# Editing a nanobody against a DUF4871 protein

The target is a DUF4871 domain-containing protein from Paenibacillus.

Target sequence: MKKVLLVISVLLLFVSCKSNTETEDKLSPVFYSNGIALIGVEGTIGILGPEFIANKVNKYMWHFWGTSDELALRPFRVEAINLNTEQKVKALVENGGTPQEELVWEYDSIAGPNNGADAHVPSNLKLPLAGIWQLDAYLGGKHKGSIVVEVNEE

Starting nanobody, numbered sequentially along the chain: EVQLVESGGGVVQPGGSLRLSCAASGFTSNGFIMYWYRQAAGIERELIASINSKGITYYVKSVKGRFTISRDNSENTMYLQMNSLRAEDTGLYYCAKRTYYRTPGGYYASLDRKYWGQGTLVTVSS

Predicted starting complex, target first:
């Protein structure tokens, strides 16, 4: 353990320009797919939607890249983790805007290609607190990717 | 090498105050969420406060209103101002930084792996 930490430290010092130029970005970057600005990991996962505001339901479209076999897996699951509090919550919304509105972990279906992605999922999302959130997306129980977003106060 | 060094712990009477420091090196701390944890004897470390890159703070109920987290980016240092200390605040105080997974195309914050300091002891006793 000491030797591994020492070696990593020494290597970082000698090639630290690469490590030190990786600024501290905890938020997922913007990238473009077919001219549409998405937040996520280019070539893997992206989300389209408005600014996240705490406790407000809004529409967000998920975009996935991958093989047909990977993208056929069900269900689509989102685990939302507030990185400030370390709490994990349901974020997907069913029956939004009705008295039967509820937060759920999963949607059963995934739609076909859209906006240059191989698959997409329309969704409503609600996050209860401001802060930095990691949205972990799973297809068929397998982690597909994660998106880190800022959620603003109301 | 990522290093975190806590300081400022000590012995204080109930109702007293202490200011803890977390000096960071090997990374620029203002771009990351930084955390304070505490550990009482025989108990797991518990998250008590955090501050994100935009300055948004979080506190657990037991310390909210009494503790204030802040940072000085010019010194790469995070602070915890602890006021109105109680016997139940006794413990080792750690600062922490989250690790990241590297995958093709990006980084993801790890929930279960952190860099830790060595801790600084706070004892609140009459």
């Amino acid at each position: 353990m000491k030797k591994v930490l020492l070696v990593i430290s020494v290597l970082l010092l000698f090639v630290s320009c690469k490590s030190n130029t990786e600024t501290e970005d905890k938020l997922s970057p913007v990238f473009y797919s077919n001219g549409i600005a998405l937040i996520g990991v280019e070539g893997t996962i992206g989300i389209l939607g408005p600014e996240f505001i705490a406790n407000k339901v809004n529409k967000y479209m998920w975009h996935f890249w991958g093989t047909s076999d990977e993208l056929a897996l069900r269900p689509f699951r989102v685990e939302a983790i507030n990185l400030n509090t370390e709490q994990k919550v349901k974020a997907l919304v069913e029956n939004g805007g009705t008295p039967q509105e509820e937060l759920v972990w999963e949607y059963d279906s995934i739609a076909g290609p859209n906006n240059g992605a191989d698959a997409h999922v329309p969704s409503n999302l609600k996050l209860p607190l401001a802060g930095i959130w990691q949205l972990d997306a799973y297809l068929g129980g397998k982690h597909k990717g994660s998106i880190v977003v800022e959620v603003n106060e109301e | 090498e990522v290093q975190l060094v806590e300081s400022g712990g000590g012995v204080v009477q109930p109702g007293g105050s202490l200011r803890l420091s977390c000096a960071a090196s090997g990374f620029t701390s203002n771009g990351f969420i930084m955390y304070w944890y505490r550990q009482a004897a025989g108990i797991e470390r518990e998250l008590i406060a955090s501050i994100n890159s935009k300055g948004i703070t979080y506190y657990v109920k037991s310390v909210k209103g009494r503790f204030t987290i802040s940072r000085d980016n010019s010194e790469n240092t995070m602070y915890l101002q602890m006021n109105s200390l109680r016997a139940e605040d006794t413990g080792l105080y750690y600062c922490a930084k989250r690790t990241y997974y590297r995958t093709p195309g990006g980084y993801y914050a790890s929930l279960d792996r952190k860099y830790w300091g060595q801790g600084t002891l706070v004892t609140v006793s009459s």

Every structure and binding effect described here is computed, not measured.

## CDR3 and the target's N-terminal loop

What does Y100E do in the binder's CDR3?

Result: Predicted affinity decreases sharply. Y100 only grazes target K26, yet with glutamate the model finds no reliable binding arrangement. That light contact explains little, though the new charge may be repelled by target E24 and D25. The starting sequence remains the template, the best design so far and the basis for the next edit.

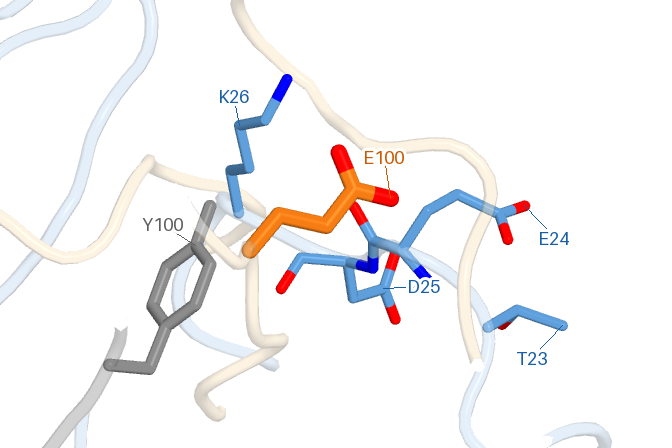
Y100E overlaid on the template's pose near target T23 to K26, with the old side chain gray, the new one orange and target residues blue. Here and below, any dashes link polar atoms that lie close in one sampled model; the text follows the consensus of the predictions, so the two can differ.

How does Y107R, further along CDR3, fare?

Result: Predicted affinity is about unchanged. Y107 has no stable partner, whereas arginine forms a salt bridge with target D25 and a hydrogen bond to the backbone of target E24. The cost of pulling charged groups out of water may offset these gains. The template keeps Y107.

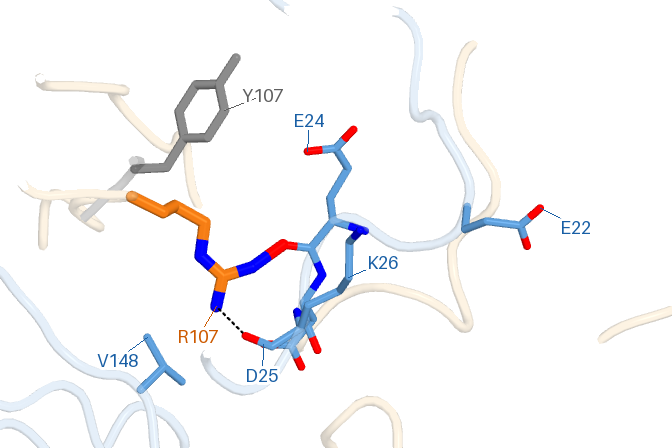
Y107R with target E22, E24, D25 and K26.

## Around target L83 to E86 and E150

What happens with S50K in CDR2?

Result: By the model, this design is far less likely to bind. S50 rests against target N84 and hydrogen bonds to its backbone, while the lysine version cannot be placed with confidence. A long, charged side chain probably fits poorly here, and S50 stays.

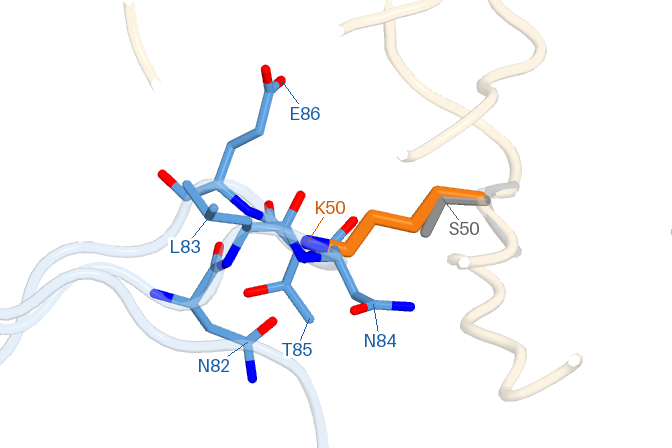
S50K overlaid on the template's pose beside target N82 to E86.

What about R98V and A109L together in CDR3?

Result: The pair is expected to reduce affinity. Valine loses R98's salt bridge to target E86 and finds no lasting replacement. L109 keeps alanine's backbone hydrogen bond to target Q134 and adds packing against target L83. The binder also shifts, bringing its F32 against target T23 and its L111 against target E86. Neither edit can be blamed alone, and both are dropped.

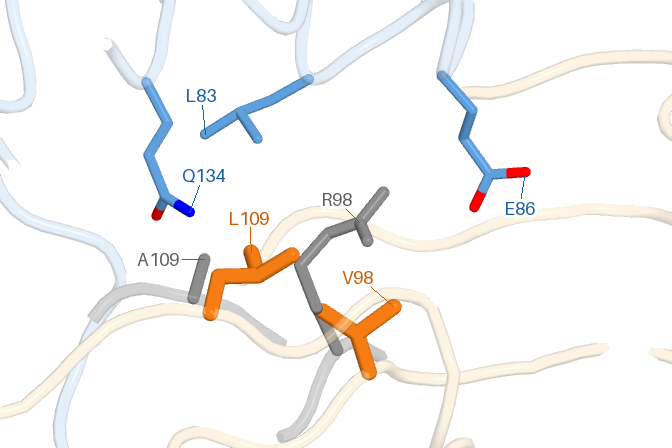
R98V and A109L with target L83, E86 and Q134.

How does CDR2 respond to K54L?

Result: The design is predicted to bind worse. K54 lies against target E150 and forms a salt bridge with it; with leucine, no dependable pose emerges. A hydrocarbon side chain probably leaves that carboxylate wanting a polar partner. The template retains K54.

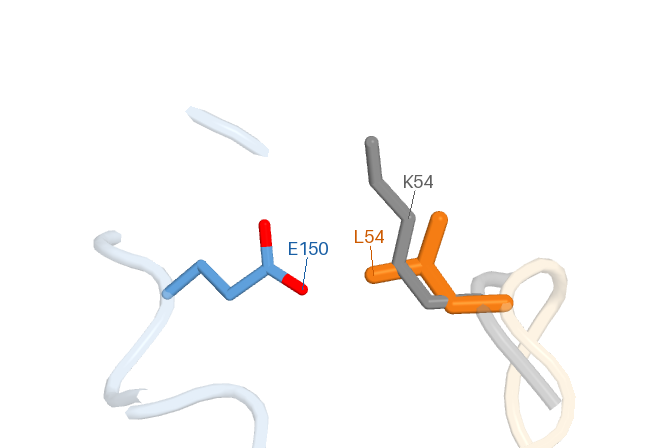
K54L overlaid on the template's pose next to target E150.

What does removing a CDR2 hydroxyl with Y58F do?

Result: Modelled affinity holds about level. Both rings sit against target N84 and T85, suggesting that the hydroxyl contributes little. Binder F32 also picks up a contact with target T23. The edit is not carried forward.

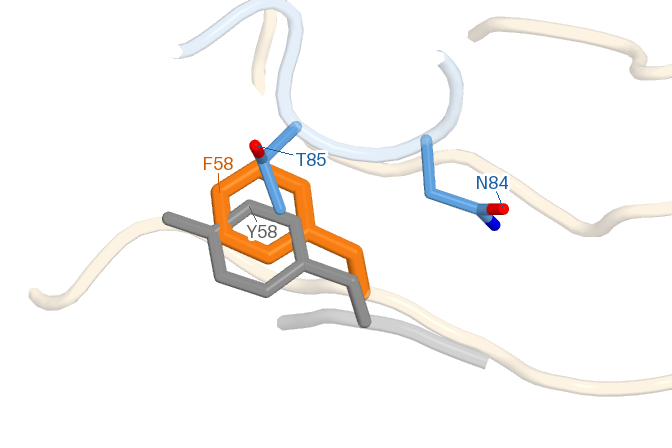
Y58F beside target N84 and T85.

What if CDR2 receives an acid through S50D?

Result: The modelled interface deteriorates severely. Where serine hydrogen bonds to the backbone of target N84, aspartate leaves the binder without a convincing placement. Since both charges fare badly, the site seems to need a small, neutral side chain. S50 stays.

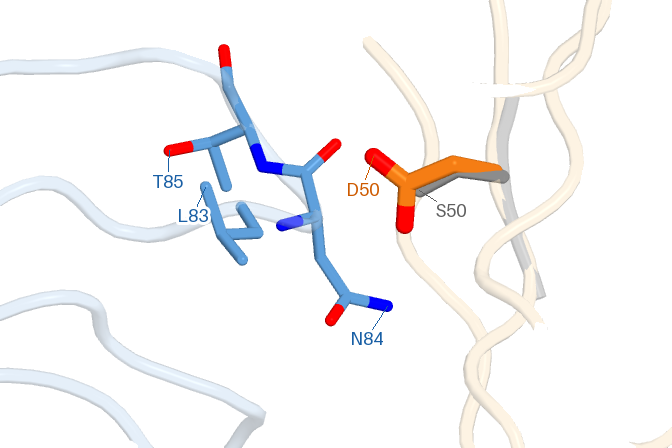
S50D overlaid on the template's pose near target L83, N84 and T85.

## CDR3 and CDR1 near target E22 to K26

What is the effect of T99I in CDR3?

Result: Predicted affinity increases, and T99I enters the template. Neither threonine nor isoleucine touches the target consistently in this comparison, so the contacts do not explain the gain. An effect on the shape of CDR3 is one possibility.

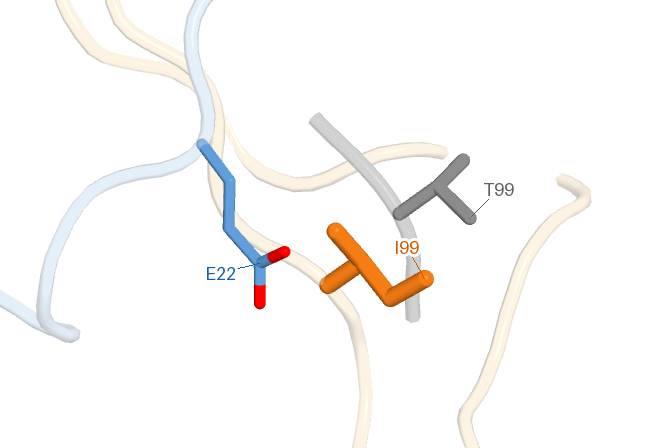
T99I with target E22.

How does F32L play out in CDR1?

Result: This design is predicted to bind better and becomes the template. F32 leans on target K26. L32 contacts both K26 and D25 of the target and makes a backbone hydrogen bond to D25, while binder T28 gains a hydrogen bond to target E24. The smaller side chain may let the two loops settle closer.

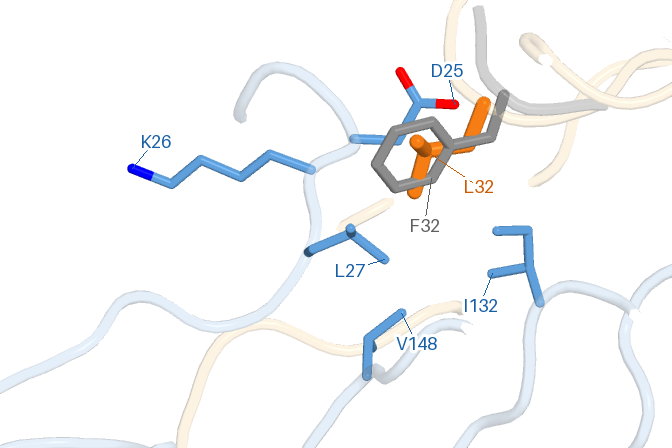
F32L among target D25, K26, L27, I132 and V148.

## The target's strands and the N84 loop

What comes of pairing Y58Q in CDR2 with G105S in CDR3?

Result: Predicted affinity decreases. Q58 still meets target N84 and T85. G105 brushes target V41 and T44, and S105 makes similarly faint contact with target T44 and H143 to S146. Elsewhere, binder Y35 loses its packing against target E86. Losing either the aromatic ring or glycine's flexibility could be responsible, and neither edit is kept.

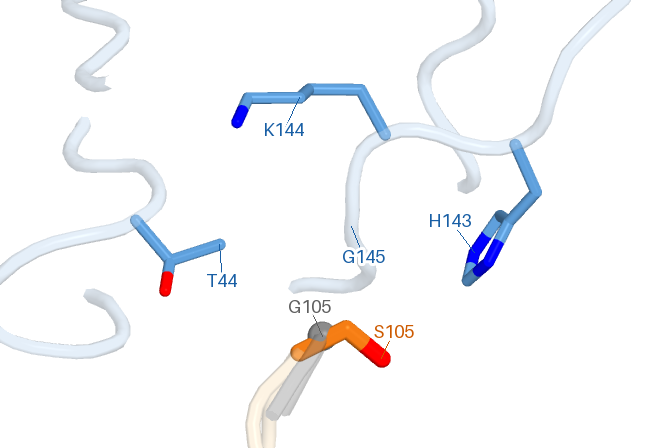
G105S with target T44, H143, K144 and G145.

What does R98L do on its own in CDR3?

Result: The modelled interface improves, so L98 joins the template. Leucine gives up the salt bridge to target E86 but preserves arginine's contact with target L83. Binder Y107 gains a hydrogen bond to target K26, and binder L111 comes against target E86. Hydrophobic contact with L83 appears to matter more here than charge. The shorter valine lacks that contact, although it is only seen alongside A109L.

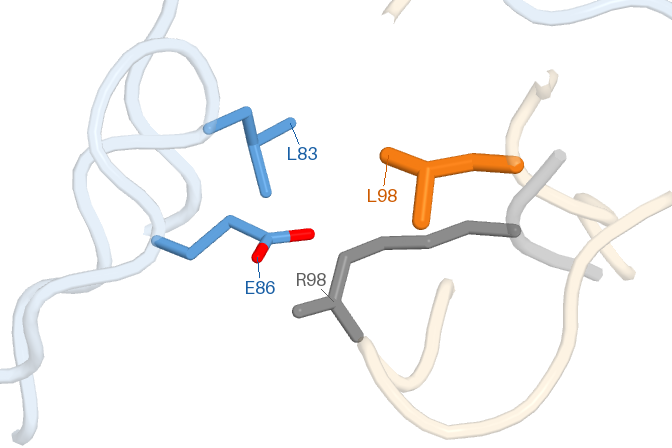
R98L beside target L83 and E86.

And what about N52L in CDR2?

Result: The edit is expected to reduce affinity. N52 touches target I132, and leucine extends that contact to target N84 and G131. Binder I33 gains a backbone hydrogen bond to target D25 and packing with target I132, but binder Y58 loses touch with target N84. Despite the added contacts, leucine's nonpolar bulk may disturb how CDR2 sits. The template is unchanged.

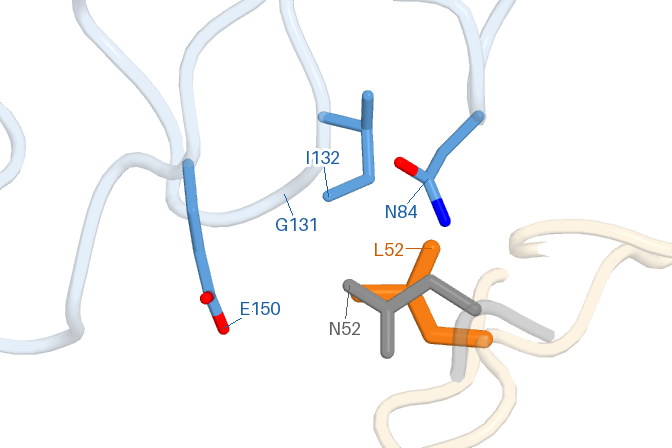
N52L among target N84, G131, I132 and E150.

## CDR3 at target Q134 and T21 to T23

How do A109T and Y115G fare together in CDR3?

Result: The design is predicted to bind far worse. In the template, A109 makes a backbone hydrogen bond to target Q134 and Y115 hydrogen bonds to target E22. With both edits, the model cannot settle on a complex. Branched threonine may crowd its site, or glycine may cost the E22 bond and loosen the loop's base. The effects cannot be separated, and both edits are discarded.

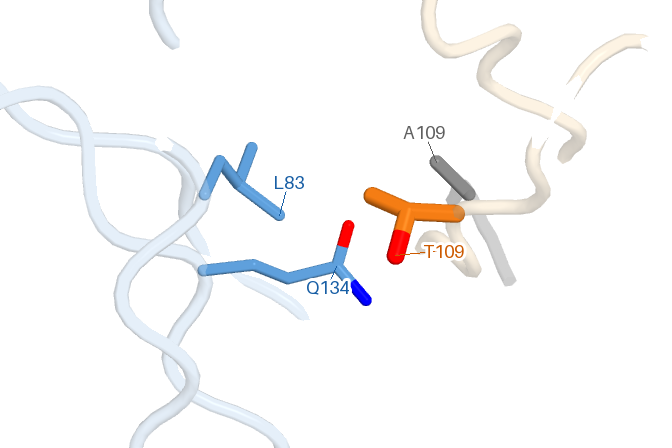
A109T overlaid on the template's pose near target L83 and Q134.

What follows from R102H in CDR3?

Result: Expected affinity stays much the same. Either residue pairs its backbone with that of target T21 and rests against target T23, so arginine's charge seems unimportant here. Binder Y107 loses its hydrogen bond to target K26 at no evident cost. The template keeps R102.

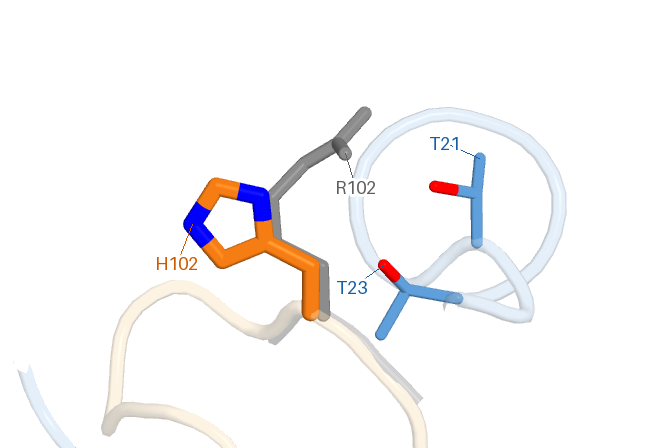
R102H beside target T21 and T23.

## CDR2 at target I132 and E150

What happens when CDR2 takes both N52S and K54S?

Result: The pair is expected to enhance affinity, and both edits are kept. S52 maintains asparagine's contact with target I132, while S54 replaces lysine's salt bridge to target E150 with a hydrogen bond. Binder I56 gains contact with target G131, and binder Y107 loses its bond to target K26. Smaller polar side chains may let CDR2 sit closer while still partnering E150, but neither edit can take the credit alone.

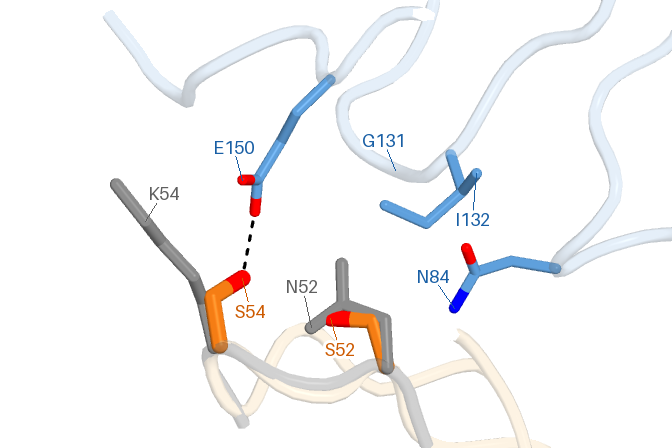
N52S and K54S with target N84, G131, I132 and E150.

## The whole interface

The best design carries F32L, N52S, K54S, R98L and T99I. It is predicted to bind far better than the start, and its interface is modelled with confidence.

Final sequence: EVQLVESGGGVVQPGGSLRLSCAASGFTSNGLIMYWYRQAAGIERELIASISSSGITYYVKSVKGRFTISRDNSENTMYLQMNSLRAEDTGLYYCAKLIYYRTPGGYYASLDRKYWGQGTLVTVSS

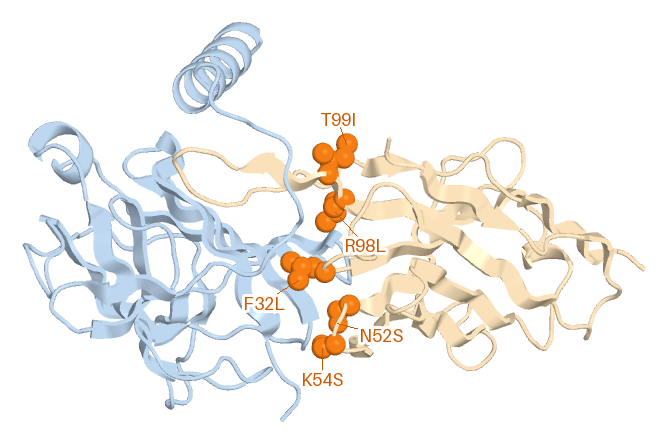
The final complex, with the target pale blue, the binder pale orange and side chains that differ from the start as orange spheres.

Around target L83 to E86, the predictions favor a small, neutral serine at binder position 50, leucine at 98 and possibly an aromatic ring at 58. Binder Y35 hydrogen bonds to the backbone of target L83, while binder Y37 and K114 give target E86 polar partners, though no design varies these three.

Along the target's N-terminal loop, much of the modelled hydrogen bonding runs through the binder's backbone, at positions 32, 100 and 102. Leucine is preferred to phenylalanine at 32 and isoleucine to threonine at 99, while 102 accepts arginine or histidine. Facing target I132 and E150, the model favors small polar side chains at binder positions 52 and 54, taken as a pair.

The predictions argue against a charge at binder position 50, glutamate at 100 and leucine at 52 or 54. They also disfavor R98V with A109L, Y58Q with G105S, and especially A109T with Y115G. Overall, they appear to reward side chains that fit their site more than an extra salt bridge or a larger set of contacts.